Side-chain substitutions in a minibinder for an SbtR-like regulator domain

The target was the C-terminal-domain-containing protein of an SbtR-like transcriptional regulator from Ktedonobacteria, possibly just one domain of it: MANGTLYRHFSTREELILELYCHDVQRHADTVDQLLQEMEPLAALRVWIEQLAVYARMKHGLGEALTKAAESNVVQRTYQPVILALSCLLKKAEEAGQIRSNIIPDDVLLVAGALWRVPQDQAGLKQAERLLDLILRGLR

The starting binder had 81 residues: SFDDLDKADQAFYRRNRKKIEELYGILVRQNPGAENEDQAIDAAYDFSKYLAREYPELSAKEIKRFIVIFAVLFLAALANR

Predicted complex (target, then binder):
């Protein structure tokens, strides 16, 4: 009886917050197939990264968690759905001839971290737009 | 709302709709004063202890899954007010 209590529910508030981050990440990863049905792969990649950056800026803890996971690979559950979705988009864009081969998805995600580390004002949003354009041009 | 859930949790919701709506209703009724994200997260966290105590037939995995779904729904409801 007592043995199961620690494993029947969340031990801490932070554990619940982590599960919410994992849920948000998976929900975003789930959008890839619909985007690919609606547009060309490189356009889908741009939209997908833009939306990820919006979520990461709105949820400060999420942006920090994604950056930390990319740098250290410590939290596989929050990282894996994002990197798998990004890998899918990059592969589709490569197959369509829209980007060069041998792009490493982890590098792209690490650089994309800059998009949610810009200032939270209008100048920061414009900076994020310029940074995304730079990233995508770098994939050609 | 339901659209704020990932695909796996939407499927789980559909399979368990009656139970989820019943339990979520209890969560909401127990927390009429919750107005912000921190309060909604606190409410969901405390509700996990309530479920563990009052619903011993629920496994730890089921409780965690219900609570994540409830937190997502509660946060979405607050954001839309």
């Amino acid at each position: 009886m007592a043995n199961g209590t620690l494993y029947r529910h969340f031990s801490t508030r932070e554990e619940l917050i982590l599960e919410l981050y994992c849920h948000d990440v998976q929900r975003h990863a789930d959008t890839v197939d619909q985007l690919l049905q609606e547009m060309e792969p490189l356009a889908a990649l741009r939209v997908w990264i833009e939306q990820l950056a919006v979520y990461a800026r709105m949820k400060h803890g999420l942006g920090e968690a994604l950056t930390k996971a990319a740098e250290s690979n410590v939290v596989q559950r929050t990282y894996q759905p994002v990197i798998l979705a990004l890998s899918c988009l990059l592969k589709k864009a490569e197959e369509a001839g829209q980007i060069r081969s041998n792009i490493i998805p982890d590098d792209v995600l690490l650089v994309a971290g800059a998009l949610w580390r810009v200032p939270q004002d209008q100048a920061g949003l414009k900076q994020a737009e310029r940074l995304l354009d730079l990233i995508l041009r770098g994939l050609r | 709302s339901f659209d704020d859930l990932d695909k796996a949790d939407q499927a789980f919701y559909r399979r368990n709709r009656k139970k989820i709506e019943e339990l979520y209703g209890i969560l909401v009724r127990q927390n009429p004063g919750a107005e912000n994200e921190d309060q909604a997260i606190d409410a969901a966290y405390d509700f996990s202890k309530y479920l563990a105590r009052e619903y011993p037939e629920l496994s730890a995995k089921e409780i965690k899954r219900f609570i994540v779904i409830f937190a997502v729904l509660f946060l979405a409801a607050l954001a839309n007010r």

The site ran from a target loop, Tyr7 to Thr12, into a helical stretch from Arg13 to Asp33. The binder's second and third helices covered the loop and the nonpolar Leu16, Ile17 and Leu20, while its N-terminal segment lay along target His23, Gln26, Arg27 and Asp30. All structures and outcomes here are model predictions, so experiments might show different binding effects. Each variant was compared with its parent, the best design up to that point.

The first variant was V68Y, in the binder's third helix, where valine packed against target Glu19 and His23. It underperformed the parent in silico. Tyrosine kept those neighbors and reached Leu20, but binder Asp6 lost its backbone hydrogen bond to His23 and its packing on Gln26 and Arg27. The ring may have crowded the nearby N-terminal segment.

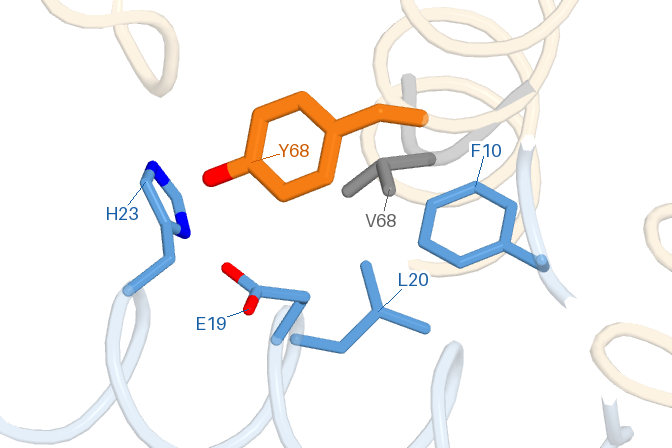
V68Y, with the old side chain in gray, the new one in orange, and target Phe10, Glu19, Leu20 and His23 in blue. Throughout, dashed lines are the polar contacts of just the one model drawn; the discussion ignores those that don't recur across predictions.

D4W+V68Y paired that substitution with a change to binder Asp4, which made a salt bridge and a backbone hydrogen bond with target Arg27. The pair also underperformed. Tryptophan packed on Arg27 and made a backbone hydrogen bond with His23, but the salt bridge was gone and binder Asp6 again lost its hold on His23.

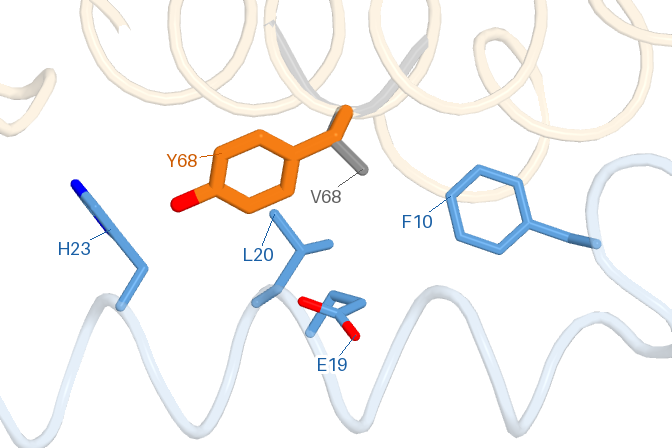
V68Y near target Phe10, Glu19, Leu20 and His23, with the old binder laid onto the new pose.

I63Q replaced a third-helix isoleucine resting on target His9. Performance in silico was about unchanged. Glutamine made no steady target contact, and binder Ala52 also left His9, suggesting that this packing contributed little.

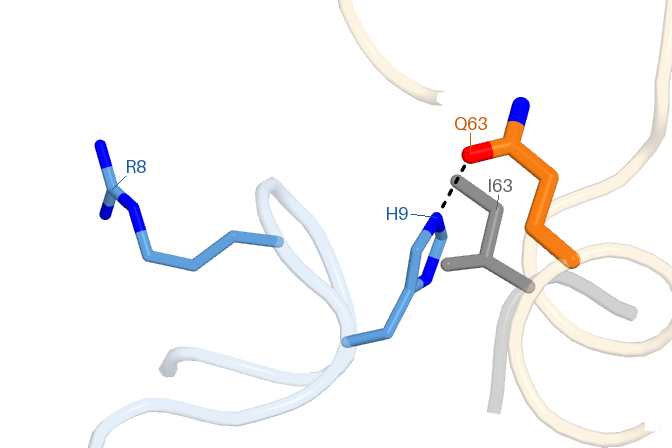
I63Q beside target Arg8 and His9.

L58W+V68N changed a binder loop leucine with no steady target contact, along with the valine against target Glu19 and His23. This variant underperformed by a wide margin, and no reliable bound arrangement emerged. A polar amide might suit the valine's packing site poorly, or tryptophan might have disturbed the loop; the two effects could not be separated.

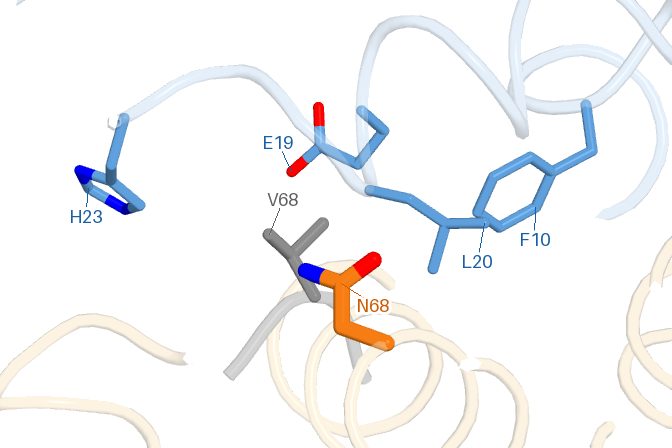
V68N with target Phe10, Glu19, Leu20 and His23.

D3E lengthened an acidic residue in the binder's N-terminal loop that made a backbone hydrogen bond with target Arg27. It matched the parent. Glutamate kept the bond, as expected when charge is conserved and the contact involves the main chain.

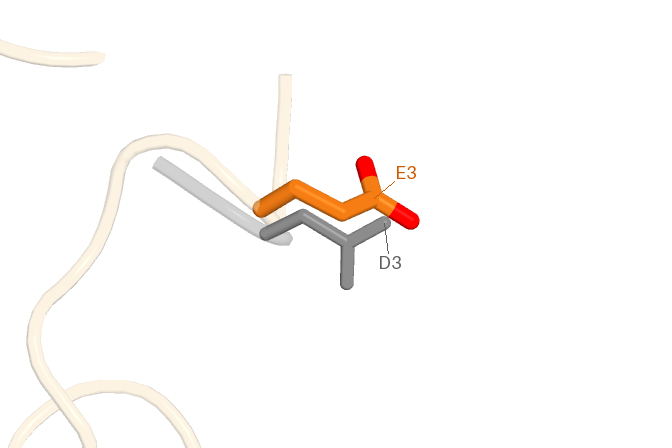
D3E, with no target residue close enough to draw.

D6S+D9H replaced two binder aspartates. Asp6 made a backbone hydrogen bond with target His23, packed on His23, Gln26 and Arg27, and sat close to the like-charged Asp30. Asp9, in the first helix, only grazed His23. The variant outperformed the parent in silico and took its place. Ser6 kept the hydrogen bond and the packing on Gln26 and Arg27, while the binder's new His9 packed on target His23. Relief of charge repulsion and the new ring contact were both plausible causes, but neither was tested alone.

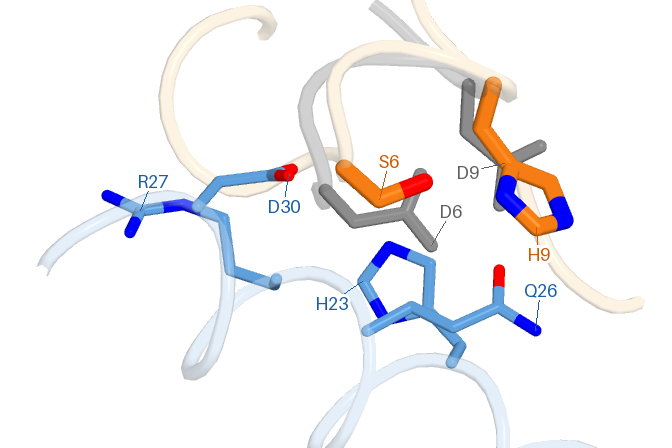
D6S+D9H among target His23, Gln26, Arg27 and Asp30.

L5M+Y45R altered binder Leu5, which brushed target His23 and Arg27, and second-helix Tyr45, which lay across target Phe10, Ser11, Thr12 and Arg13 and hydrogen-bonded to the Ser11 backbone. The result underperformed the new parent. Methionine stayed peripheral, while arginine packed only on Phe10 and Thr12 and lacked the hydrogen bond. A positive charge near target Arg13 may also have been unfavorable, though Met5 could have shared the blame.

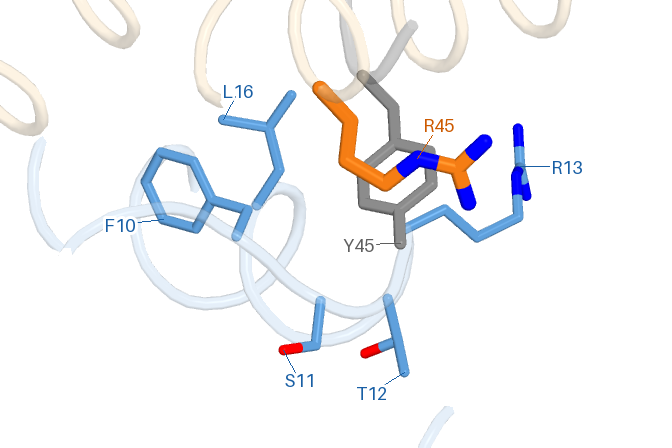
Y45R against target Phe10, Ser11, Thr12, Arg13 and Leu16.

V68G removed the binder side chain that, in this parent, packed on target His23. It underperformed in silico. Glycine lost that packing and scarcely reached Leu20, and it probably weakened the helix too. With tyrosine also unfavorable, the position seemed to prefer a compact nonpolar side chain.

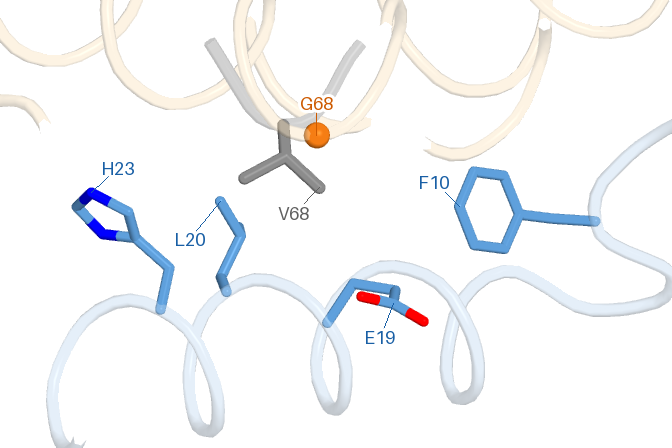
V68G near target Phe10, Glu19, Leu20 and His23.

A44V enlarged a second-helix alanine that lightly touched target Leu16. The variant came out level with the parent. Valine packed on Leu16, but binder Ile67 stopped doing so, perhaps making this an even trade. Binder Ala52 and Tyr55 also gained backbone hydrogen bonds with target Arg8, without a net benefit.

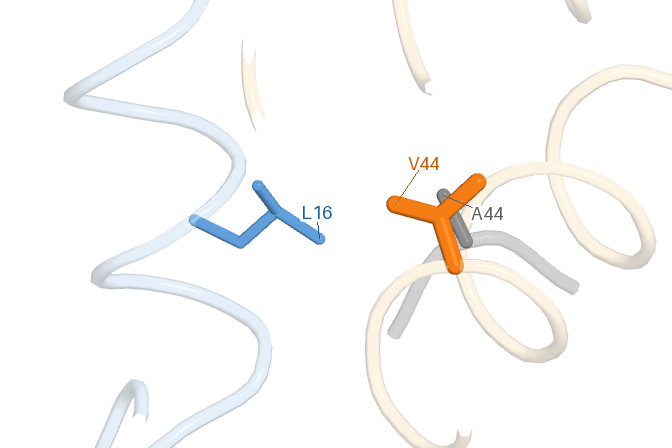
A44V next to target Leu16.

A44I+Y45S enlarged the same alanine and shortened the neighboring binder tyrosine that covered target Phe10 through Arg13. This too performed about as well as the parent. Serine made only glancing contacts, while binder Ile44 and Ile41 packed on target Leu16. That nonpolar packing may have compensated for the missing ring.

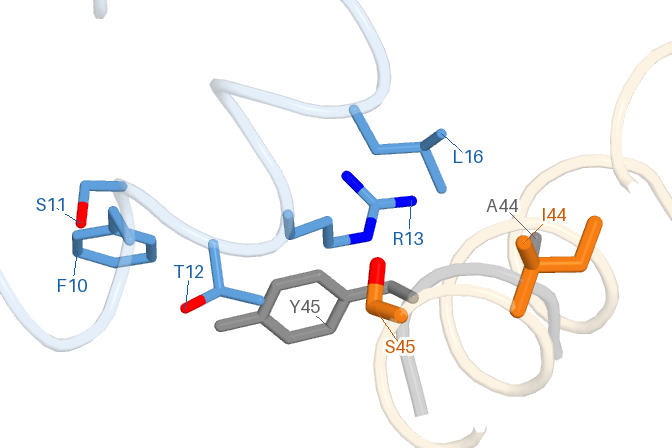
A44I+Y45S with target Phe10, Ser11, Thr12, Arg13 and Leu16.

I63K+K64Y changed adjacent third-helix residues, with Ile63 packing on target His9 and Lys64 on His9 and Phe10. There was no clear change in silico. Lys63 had no steady target contact, whereas Tyr64 packed on Tyr7, Arg8, Phe10 and Glu19 and hydrogen-bonded to Glu19. The site apparently had room for a ring, but the wider contact brought the pair no advantage.

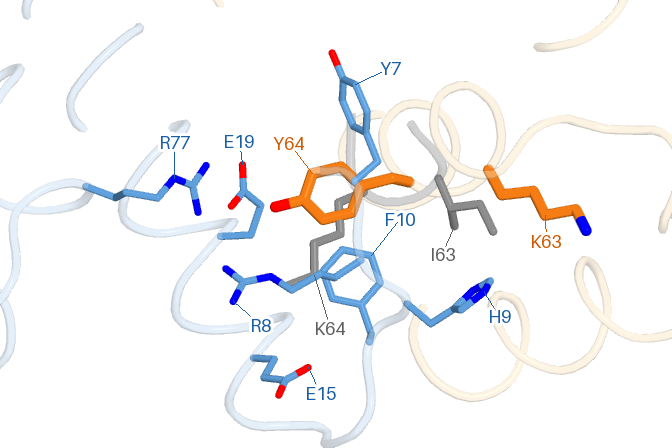
I63K+K64Y near target Tyr7, Arg8, His9, Phe10, Glu15 and Glu19.

D42A removed a second-helix carboxylate that formed a salt bridge with target Arg13. The variant kept pace with the parent, although alanine hardly touched the arginine. Binder Asp38 also paired with Arg13, which may have made this bridge redundant.

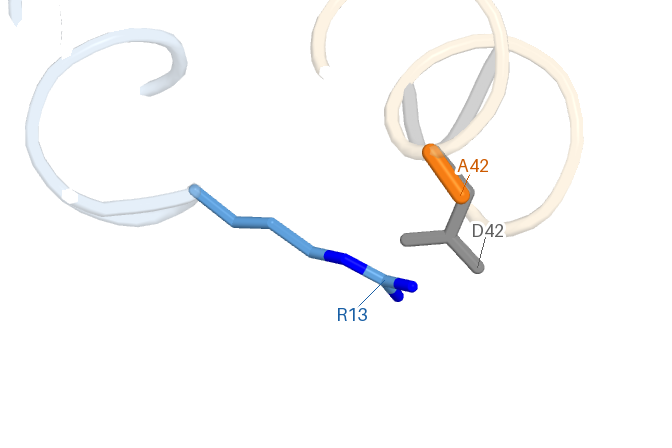
D42A beside target Arg13.

V72Q put an amide in place of a third-helix valine packed on target His23. It underperformed the parent, even though glutamine packed on Leu20 and His23 and hydrogen-bonded to His23 and Asp24. Those bonds may not have repaid the cost of stripping water from a polar group beside Leu20.

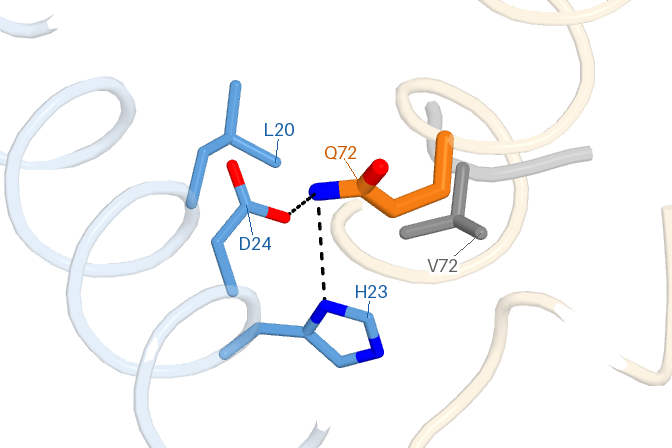
V72Q with target Leu20, His23 and Asp24.

I20T changed a residue in the binder's first helix with no steady target contact. It outperformed the parent in silico and was carried forward. Threonine made no steady contact either. Elsewhere, binder Lys49 replaced Lys64 against target His9, and Ala52 and Tyr55 gained backbone hydrogen bonds with Arg8. The same shifts had accompanied A44V without benefit, so the contacts did not explain the gain; an effect on the binder's own fold was possible.

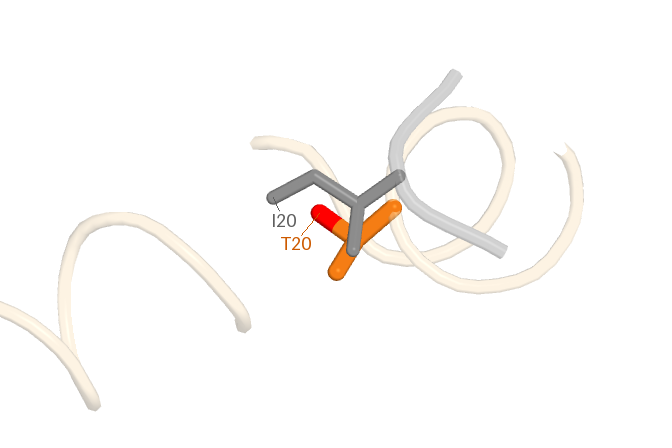
I20T, with no target residue near enough to show.

K64A+L75F changed two third-helix positions. Lys64 packed on target Phe10 and formed a salt bridge with Glu15, while Leu75 just reached Leu20. The combination underperformed. Phenylalanine packed on Leu20, but alanine lost the bridge and most of its Phe10 contact, and the bonds from binder Ala52 and Tyr55 to Arg8 disappeared. A looser hold on the target loop was a plausible cause, though either substitution could have produced it.

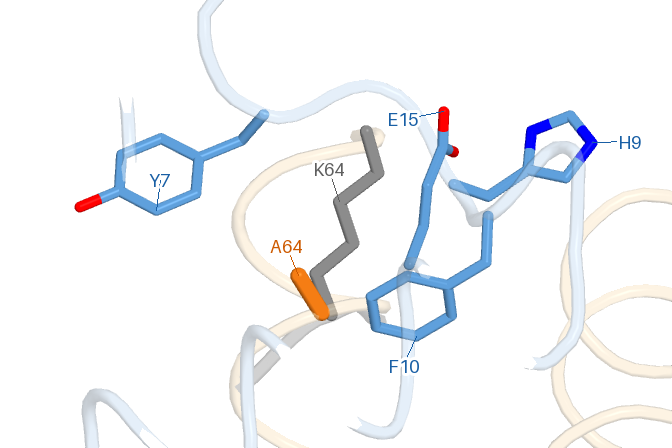
K64A near target Tyr7, His9, Phe10 and Glu15.

Y45H+I67F replaced the binder tyrosine spanning target Phe10 through Arg13 and a third-helix isoleucine packed on Phe10 and Leu16. In silico, it underperformed the parent. His45 kept the bond to the Ser11 backbone and Phe67 packed on Leu16 and Leu20, but both left Phe10. Binder Lys49 and Ala52 moved onto Phe10 and, along with Ser48, lost target His9, suggesting a less favorable seating of the loop.

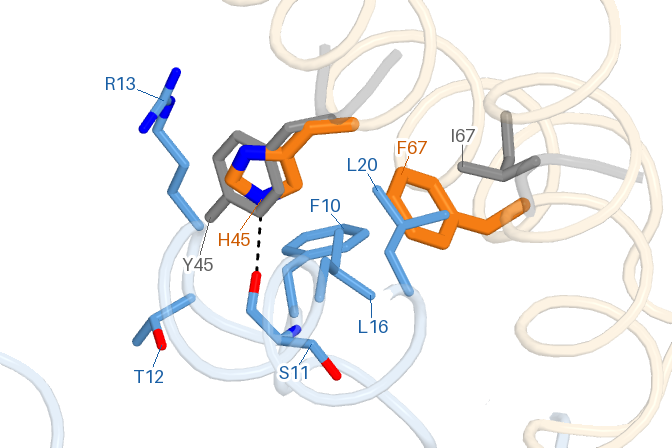
Y45H+I67F among target Phe10, Ser11, Thr12, Arg13, Leu16 and Leu20.

S6F+A52S touched both ends of the interface. Binder Ser6 made a backbone hydrogen bond with target His23 and packed on Gln26 and Arg27. Ala52 made one with Arg8 and packed on Arg8 and His9. The variant underperformed severely, with no dependable pose to inspect. Phenylalanine may have been too bulky for the serine's place, but a contribution from Ser52 could not be excluded.

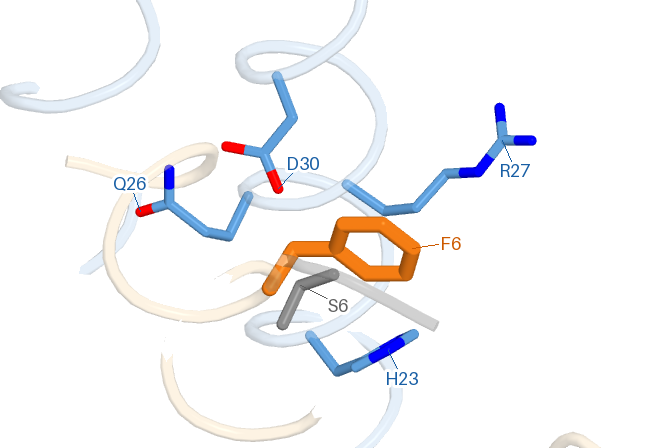
S6F near target His23, Gln26, Arg27 and Asp30, with the variant laid onto the earlier design's pose.

L5F put a ring on the binder loop position that brushed target His23 and Arg27. It underperformed the parent. Phenylalanine stayed just as peripheral, while at the far end binder Lys49 left target His9 and Ala52 and Tyr55 lost their bonds to Arg8. Nothing in the local contacts explained the decline.

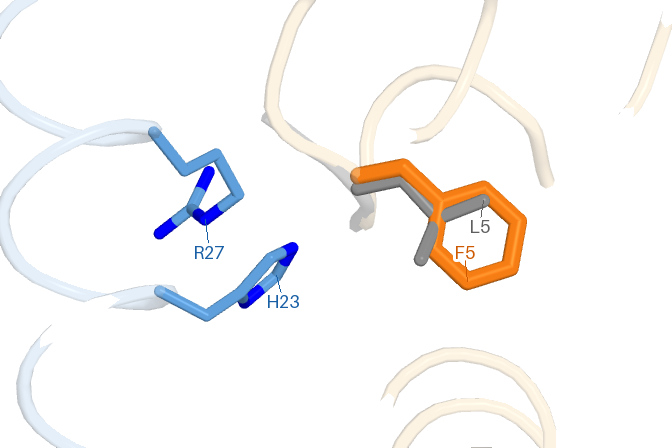
L5F beside target His23 and Arg27.

Y45Q+K49Q replaced the binder tyrosine over target Phe10 through Arg13 and the lysine one turn later, which packed on target His9. This variant underperformed in silico. Gln45 retained Phe10 and Arg13 but lost the Ser11 hydrogen bond, and Gln49 only skimmed the loop. The Arg8 bonds from binder Ala52 and Tyr55 and the bridge from Lys64 to Glu15 also vanished, so the two amides together probably held the loop less well.

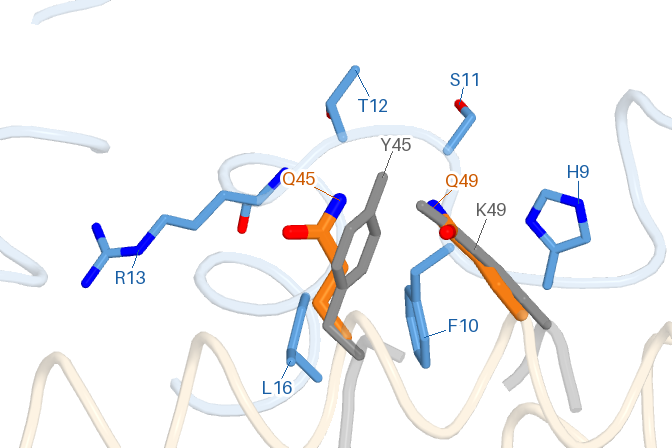
Y45Q+K49Q with target His9, Phe10, Ser11, Thr12, Arg13 and Leu16.

The best design carried D6S+D9H+I20T and far outperformed the start in silico, with a confidently predicted interface: SFDDLSKAHQAFYRRNRKKTEELYGILVRQNPGAENEDQAIDAAYDFSKYLAREYPELSAKEIKRFIVIFAVLFLAALANR

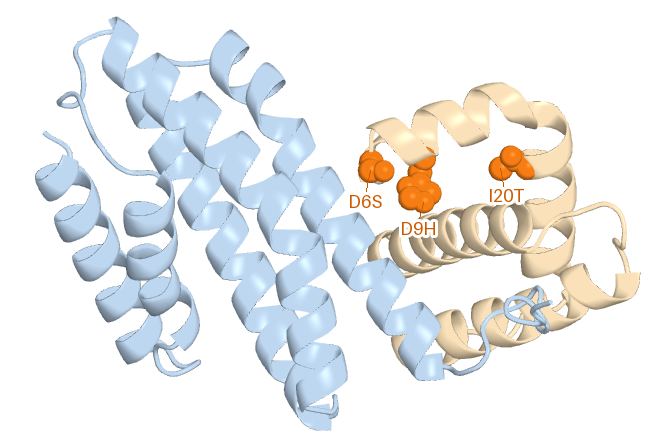
The final complex, with the target in pale blue, the binder in pale orange, and side chains that differ from the start as orange spheres.

For this target, the predictions favored a nonpolar center, with binder Ile41, Ile67 and Ala71 covering target Phe10, Leu16, Ile17 and Leu20, and compact valines at 68 and 72 against His23. Tyrosine or glycine at 68 and glutamine at 72 were changes to avoid, even where they added contacts. At the N-terminal end, they favored a small, neutral residue at binder position 6, near target Asp30, together with histidine at 9 against His23. Phenylalanine at 5 was unfavorable, and threonine at 20 helped for reasons that remained unclear.

Along the target loop, the predictions favored keeping binder Tyr45, although it was never changed alone and serine was tolerated alongside Ile44. Position 64 accommodated long or aromatic side chains against Phe10, and the final design also held the loop through Ser48, Lys49 and Ala52. Binder Asp38 supplied an acidic partner for target Arg13, while the second acid at 42 and the nonpolar side chain at 63 appeared dispensable.